Side-chain changes in a minibinder against arsenate reductase

The target was arsenate reductase, with the sequence: MITIWHNPRCSKSREALKLLQDAGADLTERRYLDNPPDGTDLRVILAMLGVPAIAMMRVREPLFRELGLSRDDSEEVLIDAMSKHPRLIERPIAFQGKRAVIGRPPETVLELI

The starting binder had the sequence: QIDIEERTINIGGKKAIAYATLRRRPLTYYLVRLDGKLKLAIEFNGKFFVHPIDDDEDVDKVKALFPNYEKYVENQ

Co-folded model of the target and the binder:
Amino acid sequence: MITIWHNPRCSKSREALKLLQDAGADLTERRYLDNPPDGTDLRVILAMLGVPAIAMMRVREPLFRELGLSRDDSEEVLIDAMSKHPRLIERPIAFQGKRAVIGRPPETVLELI
Amino acid sequence: QIDIEERTINIGGKKAIAYATLRRRPLTYYLVRLDGKLKLAIEFNGKFFVHPIDDDEDVDKVKALFPNYEKYVENQ
């Protein structure tokens, strides 16, 4: 079962979902903008991705600057920001078991197959 | 492991020069020059997906796969 944190308004998220569907993957979608991950969810995903919090954030999103965030902020600050403002979370993110990928480019999600 | 052996590959009937190859089954990533432009190619089940490297966001994505990509292509 692959879970994808999906934004249907994002072309890359739609492309990744289609690639997984066409590959016959068993999928569960999470509309993370409607059902935001909390800090615990985010820490689990970051551990699977193996990256610092900043690497899963949309730093070019205007909200990032509006909130006064910096690439140098602590993990705690960045994770808290994502939990409160899920729009800051890079999409799509797909995971299965202990493996997670950021689908940029979208074909990267096929590493989970 | 990144293979930096330069080779010619065929993408959609066109010759492309691959400067670096990264195999992460079931995918293979290639740093290629196609139609005179540097691009990221991804192979899955014999099909190629080609992405331009146009802006800093594209470069960041390529560096996540090929950290020293400029060095691989400096002999152009």

Every structure and binding effect described here was a computational prediction, not a measurement.

The binder change H51I was predicted to impair binding severely. In the starting design, which served as the baseline, H51 on strand 5 lay against target P105 and E107 and formed a hydrogen bond to E107. Isoleucine has no side-chain group that can make such a bond, and the mutant could not be placed reliably on the target.

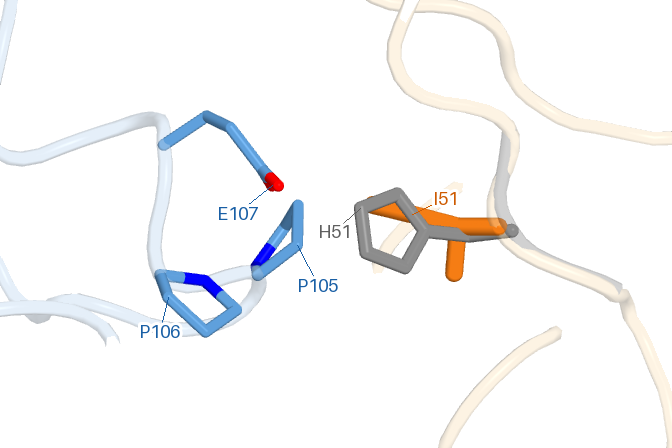
H51I is overlaid on the earlier pose, with the old side chain gray, the new one orange and target P105, P106 and E107 blue. Dashes in these pictures mark polar contacts in a single prediction; the description keeps to bonds found in a majority of the models.

When L27F was applied, contact with the target was predicted to weaken. L27 on strand 3 had rested against target L110 and E111, whereas phenylalanine met target E107 and the binder sat differently. The larger, stiffer ring may not have fitted the space that leucine filled.

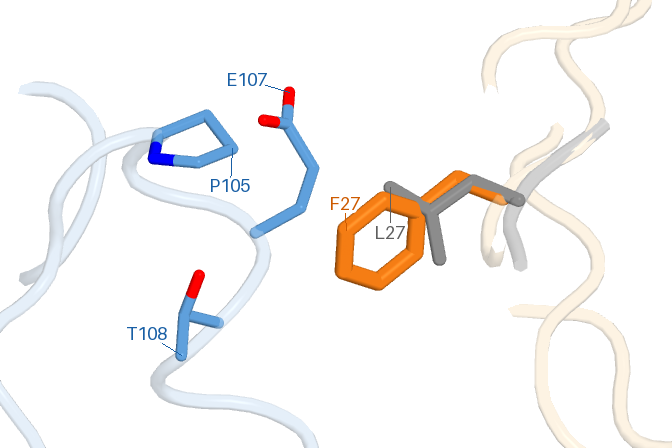
L27F is shown near target P105, E107 and T108, with the old binder overlaid on the new pose.

With H51Y, the binder was expected to bind far less tightly. No dependable binding arrangement emerged to replace histidine's contacts with target P105 and E107. Tyrosine can donate a hydrogen bond, but its hydroxyl sits at the tip of a larger ring, perhaps too far out for this site.

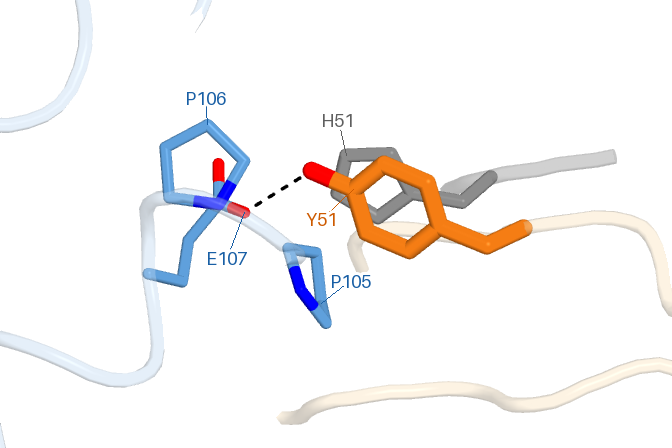
H51Y is shown with target P105, P106 and E107.

N45R was predicted to improve binding. The binder's loop asparagine had made no lasting contact, while the longer arginine brushed target A23 and I113. Those hydrophobic neighbors suggested some benefit from its reach, although such light contact was only a partial explanation. This mutant became the baseline.

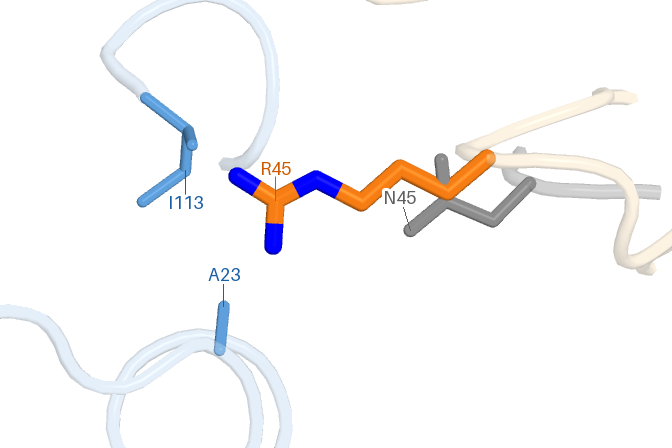
N45R is shown with target A23 and I113.

When K61F was added, the modelled association strengthened. K61 on helix 1 had lain against target R104, bringing positive charges together. Phenylalanine instead settled against target P105 and T108, whose ring and methyl group offer nonpolar surface. Both better packing and relief of repulsion may have helped. The baseline now carried N45R and K61F.

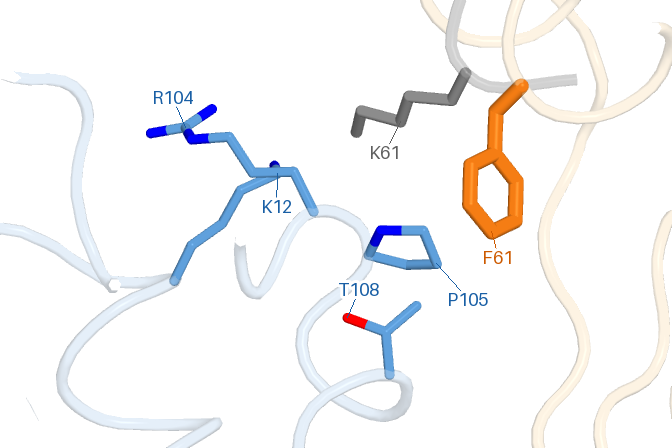
K61F is shown with target K12, R104, P105 and T108.

With R24A, the binder was expected to hold less tightly. R24 on strand 2 had formed a salt bridge with target E111 in the starting design, but only grazed it in this baseline. Alanine made no persistent contact. Even a loosely placed positive charge seemed useful near that glutamate, and arginine was retained.

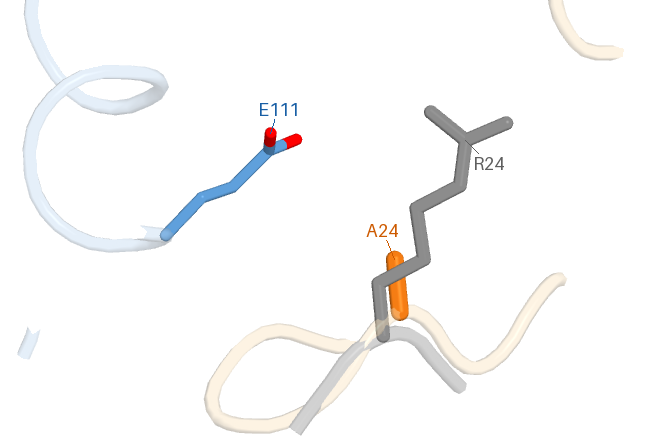
R24A is shown with target E111.

Y29H cost much of the predicted binding. Y29 on strand 3 had formed a hydrogen bond to target E111, while histidine, presumably too short to span the gap, found no steady partner. Other contacts shifted too. Binder F44 lost target A23, and binder F61 exchanged target T108 for R104. New packing of binder I42 against target P105 and a salt bridge from binder D60 to target R60 evidently did not compensate.

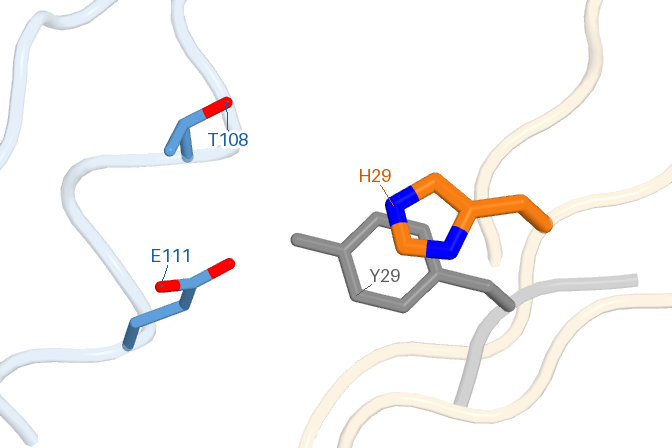
Y29H is shown with target T108 and E111.

When H51M was introduced, the predicted interaction weakened sharply. Methionine still lay against target P105, but lost both the packing and the hydrogen bond with target E107. Nonpolar contact with the proline alone therefore appeared insufficient at this position.

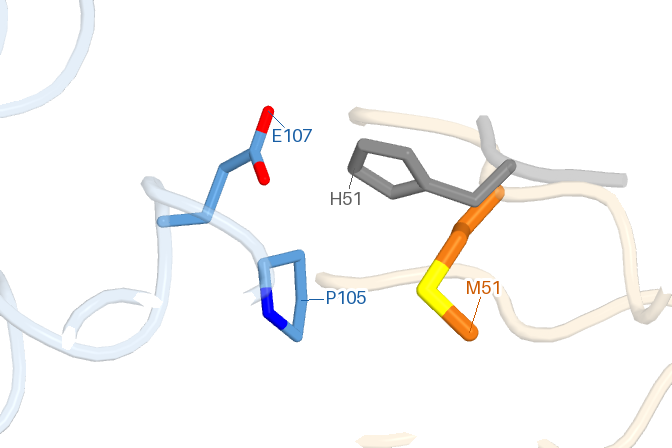
H51M is shown with target P105 and E107.

With R45M, looser binding was expected. Methionine did not maintain the loop arginine's light contacts with target A23 and I113, despite being flexible and hydrophobic. Arginine's extra length or its charge may have mattered, though the contacts did not distinguish between them. R45 stayed in the baseline.

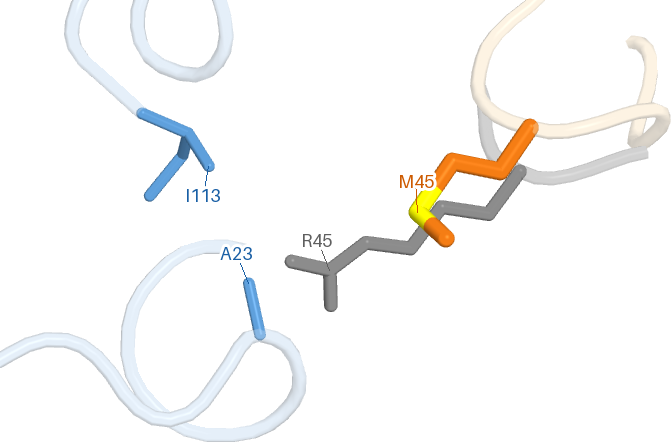
R45M is shown with target A23 and I113.

D35E made little difference to the computed binding. Neither aspartate nor glutamate engaged the target consistently from this binder loop, and the change preserved the charge while adding only a methylene group. It was not carried forward.

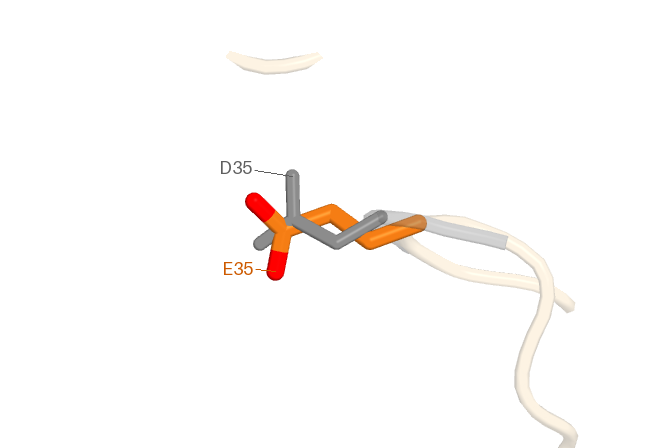
D35E is shown with no target residue near enough to draw.

When F49V was applied, binding was predicted to persist about unchanged. F49 on strand 5 had touched target L19 and E107, and the smaller valine kept only E107. The reach to L19 thus seemed dispensable, although the baseline retained phenylalanine.

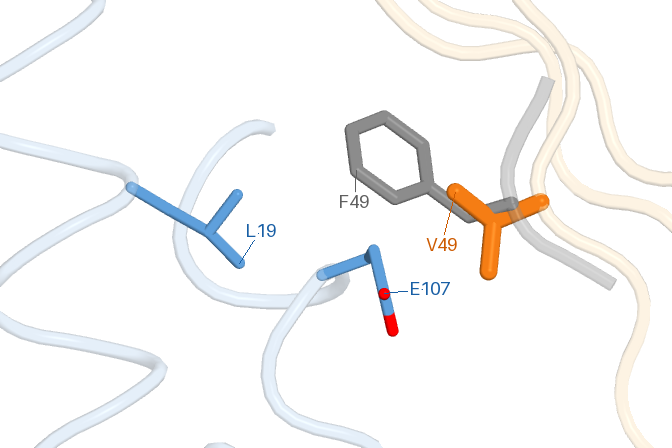
F49V is shown with target L19 and E107.

With H51D, the binder was expected to bind less tightly. Aspartate gave up histidine's packing and hydrogen bond and put a negative charge beside target E107, while binder E57 gained contact with target R104. Despite the likely repulsion, the penalty was smaller than with methionine. A compact polar group may have been easier to accommodate, but the contacts did not settle this.

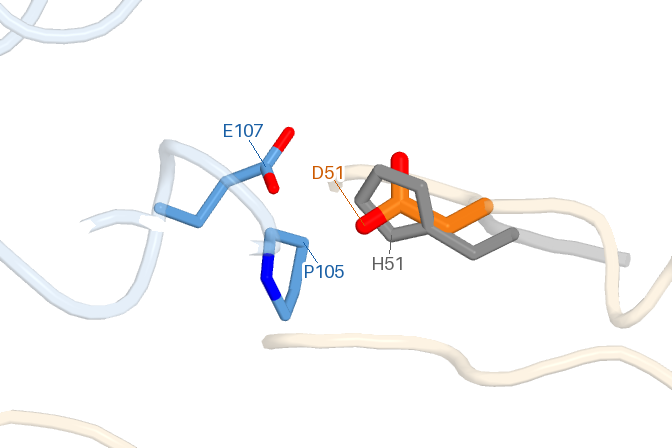
H51D is shown with target P105 and E107.

I11L was predicted to leave binding much as it was. This position on binder strand 1 had no regular contact with the target before or after, and the two side chains share their size and hydrophobic character. Isoleucine was kept.

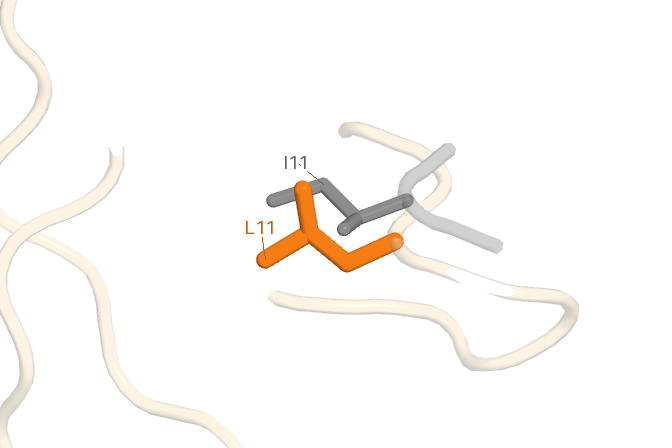
I11L is shown without any target residue in drawing range.

When P26I was introduced, the computed hold on the target weakened greatly. The loop proline had fitted against target L110 and E111, whereas isoleucine only skimmed L110. Neighboring binder R25 gained a hydrogen bond to the backbone of target E111, but also approached the like charge of target R99. Proline restricts the backbone, and it may have held this loop in a shape suited to packing.

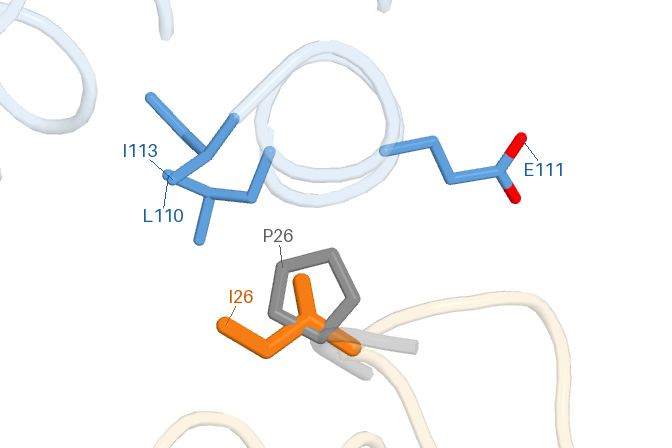
P26I is shown with target L110, E111 and I113.

With F44V, far weaker binding was expected. F44 on strand 4 had covered a hydrophobic patch formed by target A23, L110 and I113, and the valine mutant had no convincing placement on the target. Valine was presumably too small to span the patch. The same substitution had been tolerated at binder position 49, so these phenylalanines appeared to carry very unequal loads.

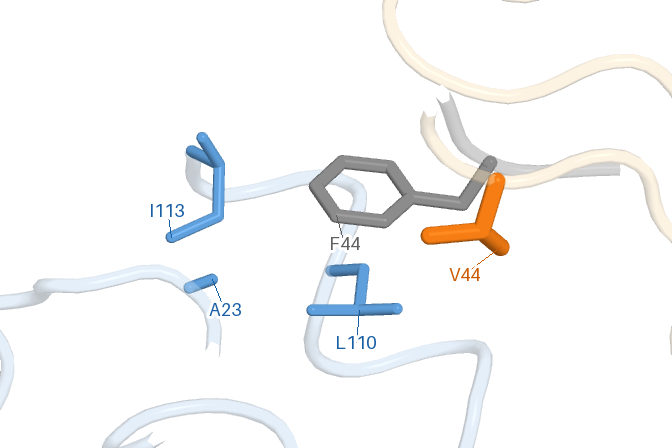
F44V is overlaid on the earlier pose beside target A23, L110 and I113.

H51N had no appreciable effect on the modelled binding. Asparagine lost histidine's packing against target P105 and E107 but preserved the hydrogen bond to E107. Set beside methionine, which kept the proline contact and fared far worse, this pointed to the hydrogen bond as the position's main contribution. Histidine remained in the baseline.

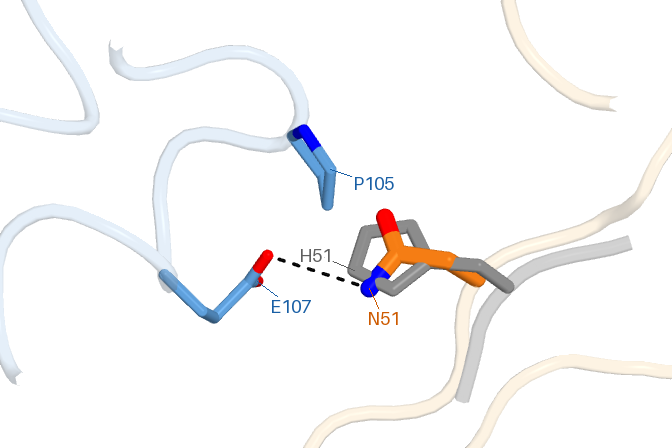
H51N is shown with target P105 and E107.

When L27Y was applied, contact with the target was predicted to weaken drastically. Where leucine had nestled against target L110 and E111, tyrosine left the binder without a well-defined docking position. As with phenylalanine, the ring seemed a poor fit, and the hydroxyl may have added the cost of burying a polar group.

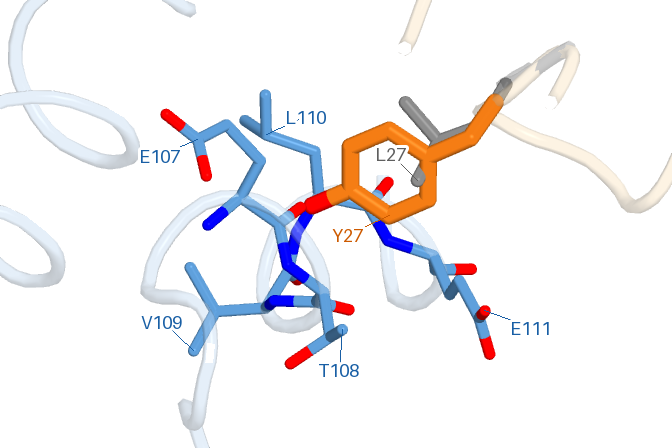
L27Y is overlaid on the earlier pose beside target E107, T108, V109, L110 and E111.

The best design overall carried N45R and K61F, and was predicted to bind far better than the starting binder, through a confidently modelled interface. Its sequence was: QIDIEERTINIGGKKAIAYATLRRRPLTYYLVRLDGKLKLAIEFRGKFFVHPIDDDEDVDFVKALFPNYEKYVENQ

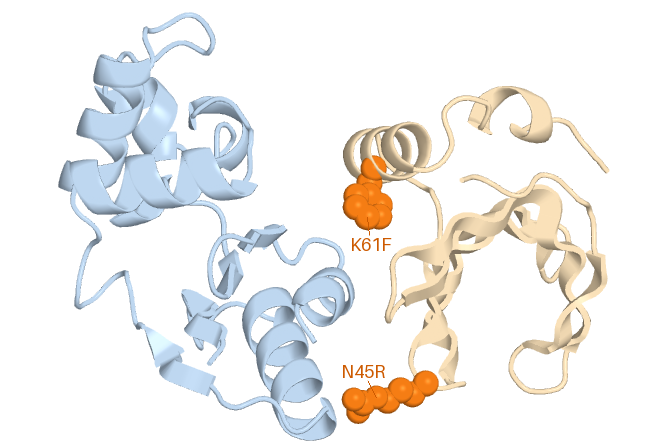
The whole final complex is shown with the target pale blue, the binder pale orange and the side chains changed by N45R and K61F as orange spheres.

The predictions favored a binder that combined hydrogen bonds to target E107 and E111 with close nonpolar packing around them. Target E107 was best served by a compact donor at binder position 51, either histidine or asparagine, and target E111 by the long reach of binder Y29. For packing, the favored binder residues were F44 over target A23, L110 and I113, F61 against target P105 and T108, and rigid P26 with aliphatic L27 against target L110 and E111. Arginine was preferred at binder positions 24 and 45 on the margins, while positions 11, 35 and 49 tolerated the changes tried.

The predictions disfavored hydrophobic, bulky or acidic replacements at binder position 51, aromatic rings at 27, shorter side chains at 29 and 44, loss of the proline at 26, and a lysine at 61 beside target R104.